Designing a nanobody against a Pedobacter DinB family protein

Our target is a DinB family protein from Pedobacter. The site is a mostly helical surface with a loop beside it, mixing hydrophobic and charged side chains.

The target sequence: MNNQATDKIIEDTRIIRERFVELVDGLTIEQLNRIPAGFANNIAWNFGHIVISQQTLCYDRGGFKGVIDPAFIPKYARGSKPEGFISAVEIGELKQLAFSLTDRLATDLENGYFQGFQPFVTLFGMQVRNAAEAAAYSISHDHLHLGYAMAQRKIVR

The starting nanobody: EVQLQASGGGLVQAGGSLRLSCAASGSTFSDYAYAWYRQSPGKERELVAKSFGRYTDYADSVKGRFTISNDAAKNTVDLQMNSLKPEDTAVYYCNAQRSPLLRRRGPKDNVWGQGTQVTVSS

Predicted structure:
Amino acid sequence: MNNQATDKIIEDTRIIRERFVELVDGLTIEQLNRIPAGFANNIAWNFGHIVISQQTLCYDRGGFKGVIDPAFIPKYARGSKPEGFISAVEIGELKQLAFSLTDRLATDLENGYFQGFQPFVTLFGMQVRNAAEAAAYSISHDHLHLGYAMAQRKIVR
Amino acid sequence: EVQLQASGGGLVQAGGSLRLSCAASGSTFSDYAYAWYRQSPGKERELVAKSFGRYTDYADSVKGRFTISNDAAKNTVDLQMNSLKPEDTAVYYCNAQRSPLLRRRGPKDNVWGQGTQVTVSS
């Protein structure tokens, strides 16, 4: 994938992450942690989930070691749920990482870090052949969870 | 392996201003939360201001007078100190703490710069 296409993937990622941060910033820590009726998780979890999932999709699933502490991956992995209060400090850390990890991904894509990327198939059957395709898929994944969080916001406000 | 160098201290009259700067080198700037602490003679080191990217937190004694800011392009974290009081006299230290969500690397996850003296005269 050429640099122009990679730049757009990174630019769009930053845009969607800014929209998610705006949603998070508009709520109290108590509202972020509330599990609304009919849901198994909360807005805080969905935000953490997109931050961790970019790493797992672009690095771990492709055979590369991501930078997220393995102890935190299960906390935010698909199929998990909040098992306790997610602190304002941790939300602050996730907000910083949402962008710094995107910048790290941009650098790694530009520098050819992902030689030998192992193709995989997503839950919905999409083939991911390289890290740039994983990054593009991560944008769709961010949108999915932002929409989910927007539905939760209607209840917790 | 981040290294921190603090600068900008000095002598100033009460009501004056100073800007402290902390230069970070040798590592990924964005992996860290940055803070300024201070220590007066005979007292424990206390948090003054903390920055998590665009989020900030301040000690009550400095709210409205001090502003922490970071510049990822320059790898710097600054503390703008306005309306200084004699009680602000201390050695100021910058601190970098690697995000607890990232893989542990040991003692280099929590790094301190050398102090810079701020003296506020009456």
């Amino acid at each position: 994938m050429n640099n122009q296409a990679t730049d757009k993937i990174i630019e769009d990622t930053r845009i969607i992450r800014e929209r998610f941060v705006e949603l998070v910033d508009g709520l109290t820590i108590e509202q972020l942690n509330r599990i609304p009726a009919g849901f198994a998780n909360n807005i805080a979890w969905n935000f953490g989930h997109i931050v961790i999932s970019q790493q797992t999709l672009c690095y771990d699933r492709g055979g590369f070691k991501g930078v997220i502490d393995p102890a935190f991956i299960p906390k935010y992995a698909r199929g998990s749920k909040p098992e306790g209060f997610i602190s304002a400090v941790e939300i602050g850390e996730l907000k910083q990482l949402a962008f710094s990890l995107t910048d790290r991904l941009a650098t790694d894509l530009e520098n050819g870090y992902f030689q030998g990327f192992q193709p995989f198939v997503t839950l919905f059957g999409m083939q991911v052949r390289n890290a740039a395709e994983a990054a593009a898929y991560s944008i769709s994944h961010d949108h999915l969870h932002l929409g989910y969080a927007m539905a939760q916001r209607k209840i917790v406000r | 392996e981040v290294q921190l160098q603090a600068s900008g201290g000095g002598l100033v009259q009460a009501g004056g201003s100073l800007r402290l700067s902390c230069a970070a080198s040798g590592s990924t700037f964005s992996d860290y939360a940055y803070a300024w602490y201070r220590q007066s003679p005979g007292k424990e080191r206390e948090l003054v201001a903390k920055s998590f990217g665009r989020y900030t937190d301040y000690a009550d004694s400095v709210k409205g007078r001090f502003t922490i800011s970071n510049d990822a392009a320059k790898n710097t974290v600054d503390l703008q100190m306005n309306s200084l009081k004699p009680e602000d006299t201390a050695v100021y230290y910058c601190n970098a703490q690697r995000s607890p969500l990232l893989r542990r690397r040991g003692p280099k996850d929590n790094v301190w710069g050398q102090g810079t003296q701020v003296t506020v005269s009456s």

Every structure and binding effect here, however plausible, is computed rather than measured. Numbering runs sequentially along each chain, not by an antibody scheme. Each mutant is compared with its parent, the best design so far, and residues belong to the nanobody unless assigned to the target.

Is the Thr28→Lys, Leu101→Lys mutant a stronger binder? No, it is predicted to be far weaker. In the parent, Thr28 in CDR1 only grazes target Arg104, but Leu101 in CDR3 nestles against target Phe72, Glu90, Leu94 and Leu97, with a backbone hydrogen bond to target Asp69. The mutant has no reliable pose. A charge in that largely oily patch is the likelier culprit, though the changes are not separated.

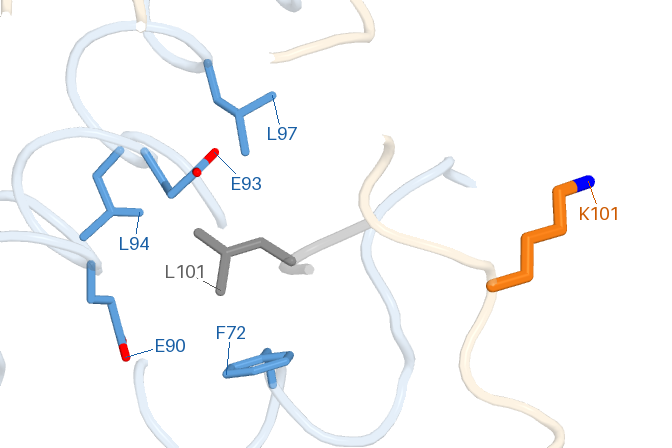
Leu101→Lys overlaid on the parent's pose, old side chain gray and new orange, with target Phe72, Leu94 and Leu97 among the blue residues. Only one of the repeated predictions is pictured each time, with dashes for its possible hydrogen bonds; the discussion ignores those that don't recur across predictions.

Should we prioritize Gly53→His, Tyr55→Thr and Ser99→Tyr when choosing binders to make? No, predicted binding falls. In the parent's CDR2, the Gly53 backbone hydrogen-bonds to target Gln96 and Tyr55 to target Lys95, while Ser99 in CDR3 bonds to target Glu93. Losing a ring at 55 or crowding 99 could hurt, but the mutant cannot be placed confidently.

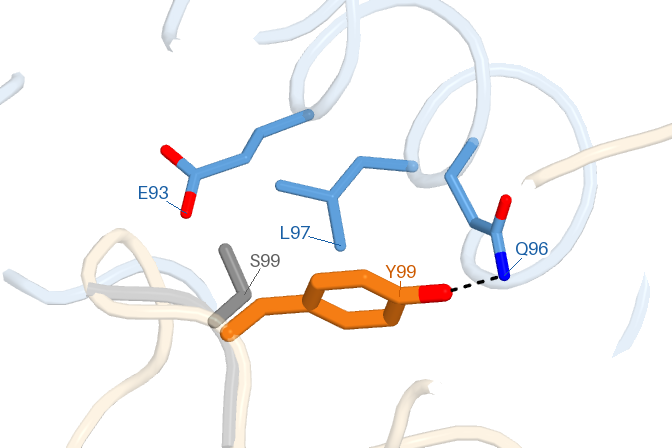
Ser99→Tyr beside target Glu93, Gln96 and Leu97.

Does the Tyr55→Lys, Arg103→Tyr mutant gain or lose affinity? It loses a great deal of predicted affinity. The parent's Arg103 lies along target Lys65, Val67 and Pro70, hydrogen-bonding to the backbone of target Gly66 and Val67. No trustworthy pose emerges, but tyrosine may disturb that fit, and Lys55 would put a like charge beside target Lys95.

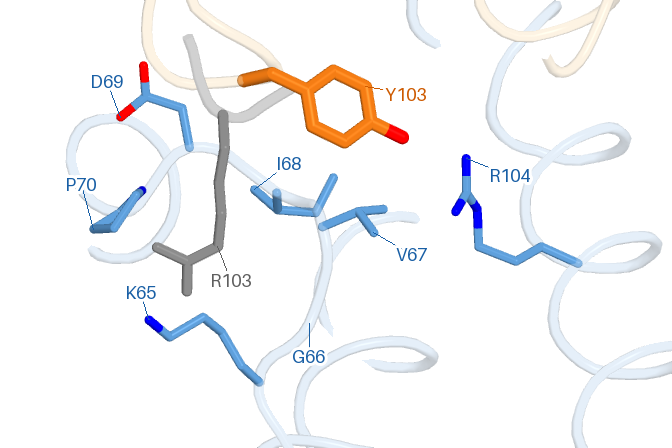
Arg103→Tyr overlaid on the parent's pose, along target Lys65 through Pro70.

Suppose Pro100→Glu, Leu101→Trp and Arg103→Glu were present. Would this be a poorer binder? Yes, a far poorer one is predicted. Pro100 rests on target Glu93, where a glutamate might be repelled, and tryptophan may be too bulky for Leu101's place. Arg103's side chain goes too, and without a dependable pose we cannot divide the blame.

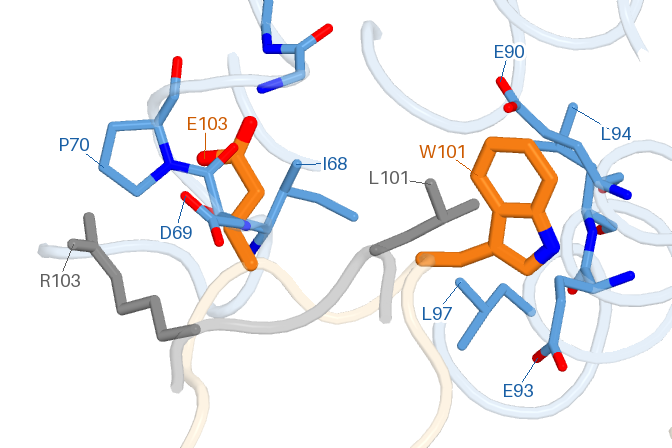
Leu101→Trp and Arg103→Glu overlaid on the parent's pose, near target Asp69, Phe72 and Leu97.

Is binding diminished with Thr28→Asp and Ser99→His? Yes, sharply, in the prediction. The mutant's placement is uncertain. Since Thr28 hardly meets the target, suspicion falls on histidine, which may not fit where the small serine bonds to target Glu93.

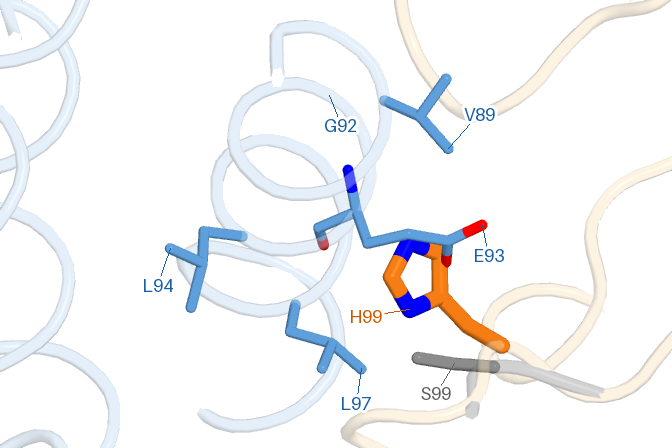
Ser99→His overlaid on the parent's pose, near target Glu93 and Leu97.

Is the Ser30→Gly, Gly53→Tyr, Asp57→Tyr mutant a stronger binder? Yes, it is predicted to be stronger, and it becomes the parent. Asp57 had no lasting contact, whereas Tyr57 covers target Ala88 and Val89. Tyr53 trades a backbone bond to target Gln96 for packing against target Gln96 and Phe99, and Lys50 gains a salt bridge to target Glu93. Positions 30 and 32 also lose backbone bonds to target Gln96. The new contacts apparently outweigh the losses, though no single change can claim the credit.

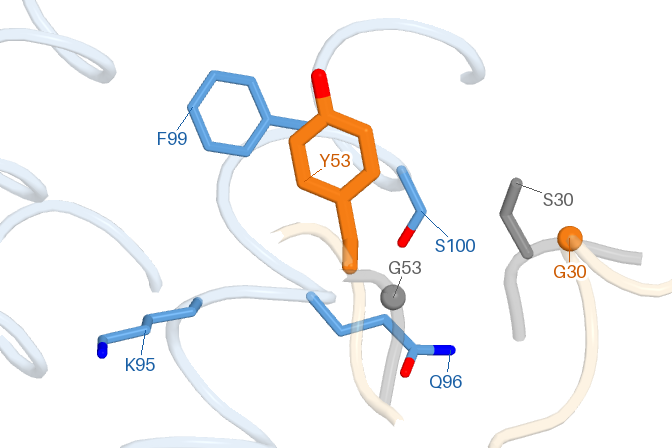
Gly53→Tyr and Ser30→Gly with target Gln96, Phe99 and Ser100.

Should we prioritize Thr28→Asp, Lys50→Arg and Arg104→Pro? No, computed binding falls. Asp28 gains a salt bridge to the target's Arg104, but position 50 loses its bridge to target Glu93, and Tyr57 slips off target Val89. The nanobody's own position 104 skims target Asp69 either way. Even with added backbone bonds from Gly30 and Tyr32, a new salt bridge guarantees nothing.

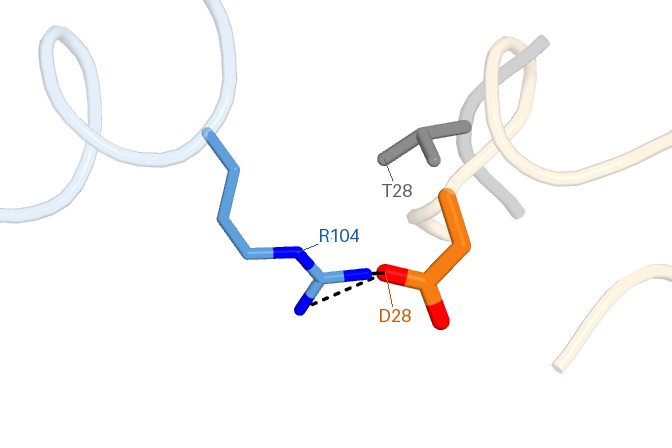
Thr28→Asp with target Arg104, the parent overlaid on the mutant's pose.

Does affinity rise or fall with Tyr57→Phe, Leu102→Ile and Arg103→Lys? It is predicted to fall steeply. In the parent, Tyr57 covers target Ala88 and Val89, Leu102 meets target Val67 and Leu97, and Arg103 follows the target loop. The mutant finds no convincing pose. Each change looks conservative, yet a hydroxyl, a branch point or arginine's hydrogen-bonding group may matter.

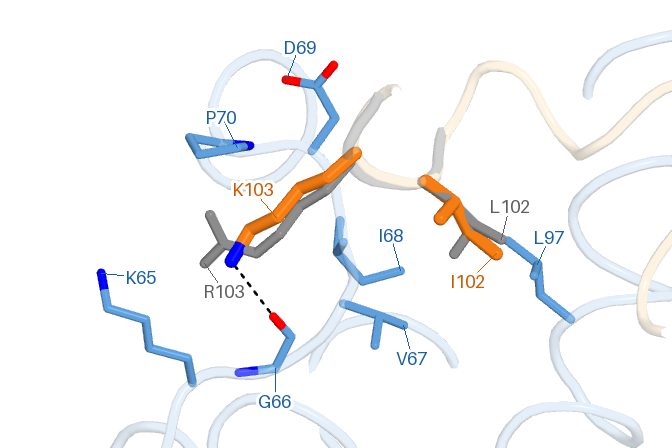
Arg103→Lys and Leu102→Ile with target Lys65 through Pro70 and Leu97.

Suppose we have Ala33→Ser, Lys50→Arg and Tyr53→Gly. Is the binder poorer? No, it is predicted to be far better, and this is our new parent. Ser33 brushes target Glu93 and Gln96, little more than alanine did. Arg50 gives up the bridge to target Glu93, and the restored Gly53 gives up packing on target Gln96 and Phe99. These contacts do not explain the gain, but they show that the bridge and that ring are dispensable.

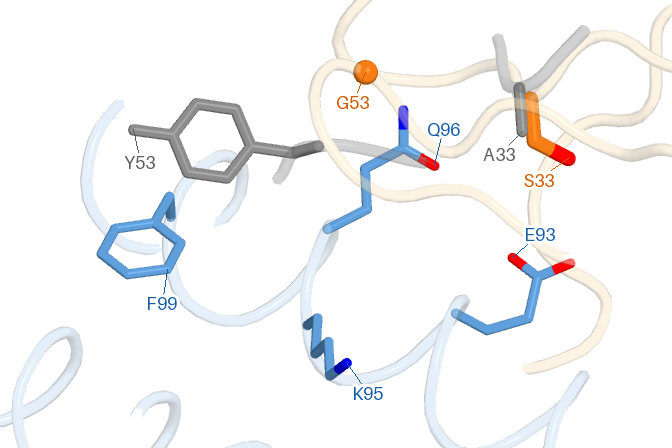
Tyr53→Gly and Ala33→Ser with target Glu93, Gln96 and Phe99.

Is binding diminished by Arg104→Pro and Arg105→Ser in CDR3? Yes, modelled binding is diminished. Position 104 still only skims target Asp69, and 105 has no steady partner before or after. Contacts offer no explanation, though loop shape or lost positive charge might.

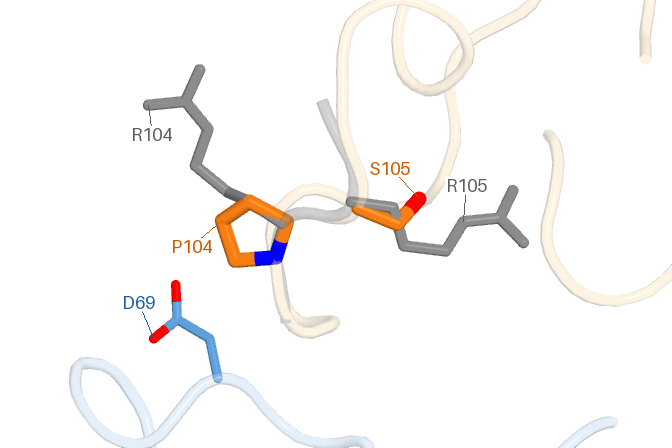
Arg104→Pro and Arg105→Ser with target Asp69.

Do Ser33→Tyr, Phe52→Tyr and Tyr55→Phe make a stronger binder? No, a much weaker one is predicted. The parent's Phe52 sits against target Val89, Gly92, Glu93 and Gln96, and Tyr55 against target Val21, Lys95 and Phe99. An added hydroxyl at 52 or a large ring at 33 might crowd the helix, but the pose is unresolved and no change is tested alone.

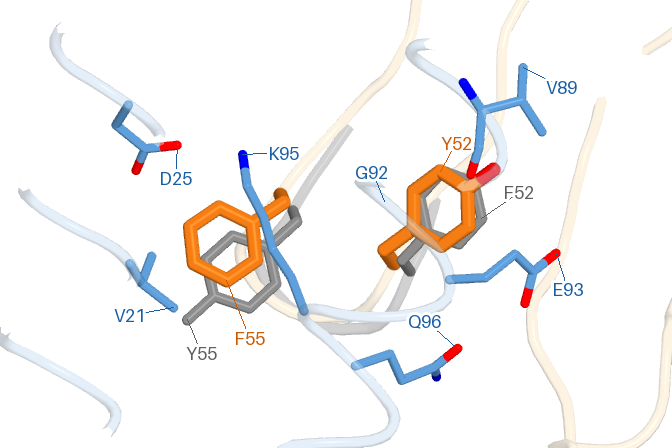
Phe52→Tyr and Tyr55→Phe overlaid on the parent's pose, near target Val21, Gly92 and Lys95.

Does the Arg98→His, Arg105→Ser mutant deserve priority? No, expected binding falls. Neither CDR3 position holds a steady target contact in either design, so the cause is unclear. This is another loss accompanying the removal of Arg105, perhaps through an indirect effect.

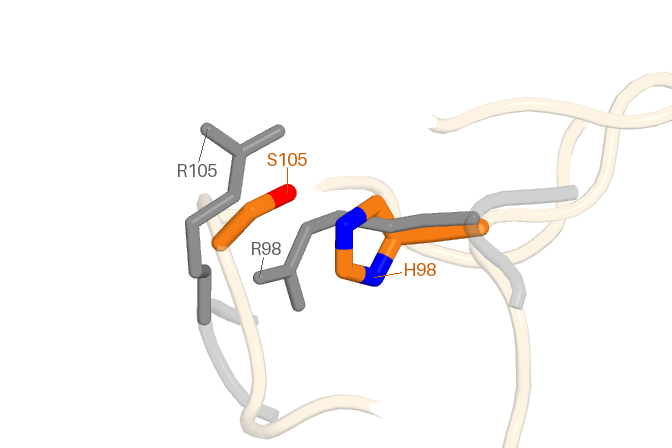
Arg98→His and Arg105→Ser, with no target residue near enough to draw.

Do we gain or lose affinity with Phe29→Gln and Pro100→Ile? Neither; predicted affinity is about the same, and we keep the parent. Gln29 just reaches target Arg104, where phenylalanine had no stable contact. Position 100 switches from target Glu93 to target Phe72, possibly an even trade.

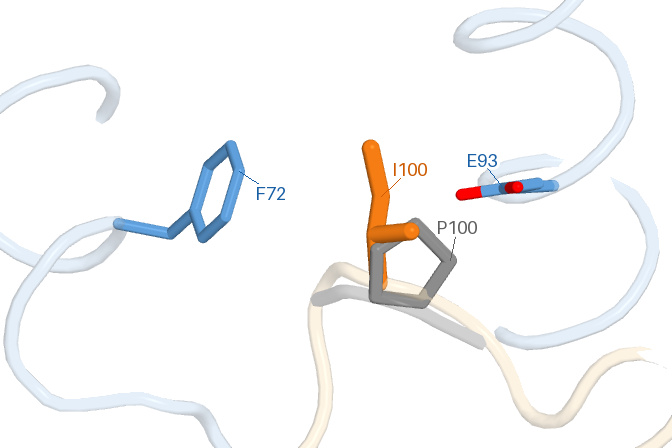
Pro100→Ile with target Phe72 and Glu93.

Suppose Asp31→Glu and Tyr55→Phe were present. Would binding be poorer? No, it is predicted to be better, and both changes carry forward. Glu31 loses aspartate's salt bridge to target Arg104. Phe55 keeps the ring against target Val21, Lys95 and Phe99 and adds target Gln96. A plain ring may suit these nonpolar groups and side-chain stems, although Glu31 could also contribute. The earlier loss involving Phe55 now points toward its companions, Tyr33 and Tyr52.

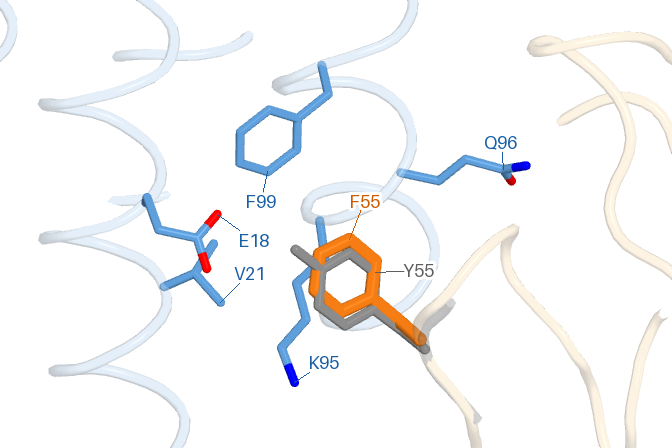
Tyr55→Phe with target Val21, Lys95, Gln96 and Phe99.

Is binding diminished in the Gly30→His, Ser99→Val, Leu101→Met mutant? Yes, predicted binding is greatly diminished. Val99 touches target Glu93 and Leu97 but lacks serine's hydrogen bond to the glutamate. Met101 keeps most of leucine's contacts, position 30 shifts its backbone bond from target Ser100 to target Gln96, and Phe55 leaves that glutamine. The missing hydroxyl is a plausible cause, consistent with the other replacements of Ser99.

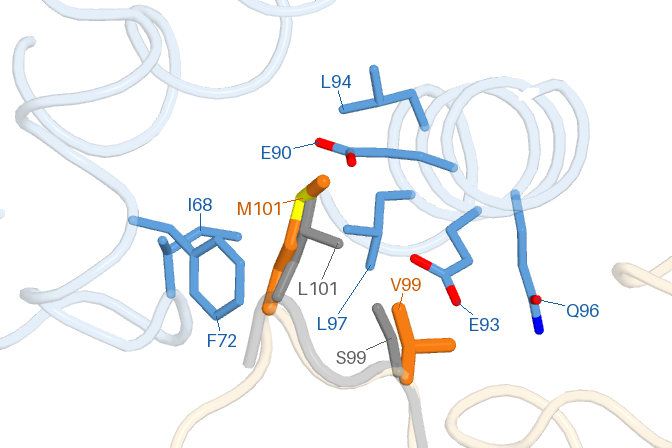
Leu101→Met and Ser99→Val with target Phe72, Glu93 and Leu97.

Is the Phe52→Leu, Phe55→Tyr mutant stronger? No, it is computed to be far weaker. Leu52 retains target Gly92 and Glu93 but misses target Val89 and Gln96. Tyr55 hydrogen-bonds to target Lys95 while leaving target Val21, Gln96 and Phe99, and Tyr57 loses target Ala88. Since earlier parents tolerate Tyr55, losing the broad ring at 52 probably matters more.

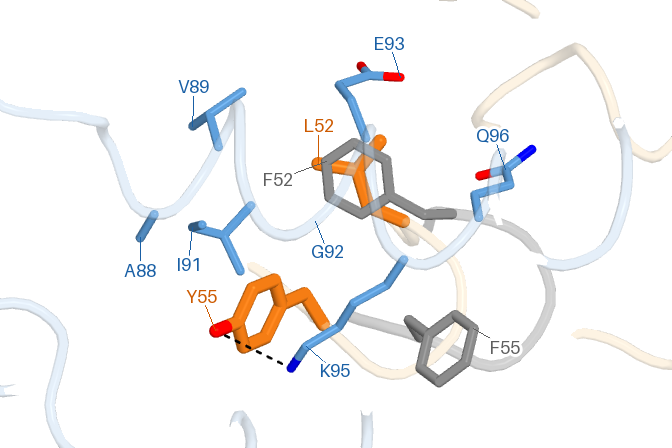
Phe55→Tyr and Phe52→Leu with target Val89, Gly92, Lys95 and Gln96.

Should we prioritize Phe55→Gln, Leu102→His and Arg104→His? No, predicted binding falls a long way. Position 104 scarcely engages the target, but Phe55 covers target Val21 and Phe99, and Leu102 target Val67 and Leu97. Polar replacements presumably suit those patches poorly, though there is no secure pose to inspect.

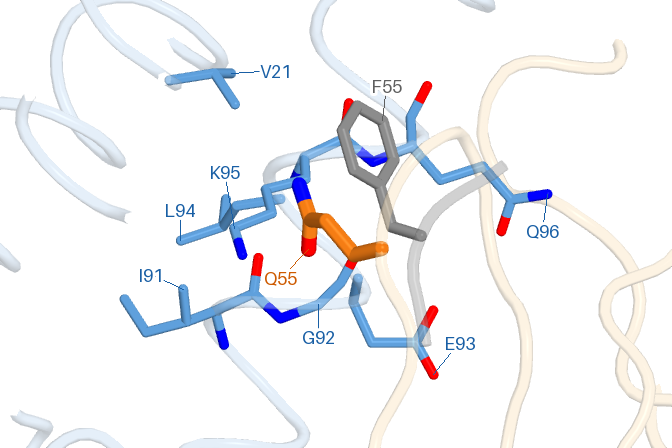
Phe55→Gln overlaid on the parent's pose, near target Val21, Lys95 and Gln96.

The best design overall carries Ser30→Gly, Asp31→Glu, Ala33→Ser, Lys50→Arg, Tyr55→Phe and Asp57→Tyr, with position 53 back at glycine. It is predicted to bind far better than the start, through a confidently modelled interface.

Its sequence: EVQLQASGGGLVQAGGSLRLSCAASGSTFGEYSYAWYRQSPGKERELVARSFGRFTYYADSVKGRFTISNDAAKNTVDLQMNSLKPEDTAVYYCNAQRSPLLRRRGPKDNVWGQGTQVTVSS

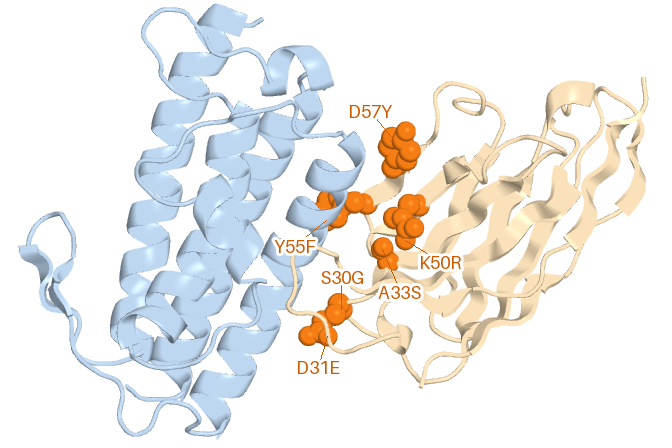
The final complex, target pale blue and nanobody pale orange, with side chains that differ from the start as orange spheres.

So what does this target want? The predictions favor aromatic CDR2 side chains on its helices: Phe52 over target Val89 and Gly92, Phe55 against target Val21 and Phe99, and Tyr57 on target Ala88 and Val89. Arg54 pairs with target Glu18, while the Gly30 and Tyr32 backbones bond to target Ser100 and Gln96. In CDR3 they favor a small hydroxyl at 99 for target Glu93, leucines at 101 and 102 around target Leu97, and Arg103 along the target loop, despite nearby target Lys65.

They disfavor charge or extra bulk at 101, polar nonaromatic residues at 55, replacement of Phe52, Ser99, Leu102 or Arg103, and removal of the other CDR3 arginines. Because the changes come in groups, each preference is an inference, but together they favor preserving close packing over collecting salt bridges.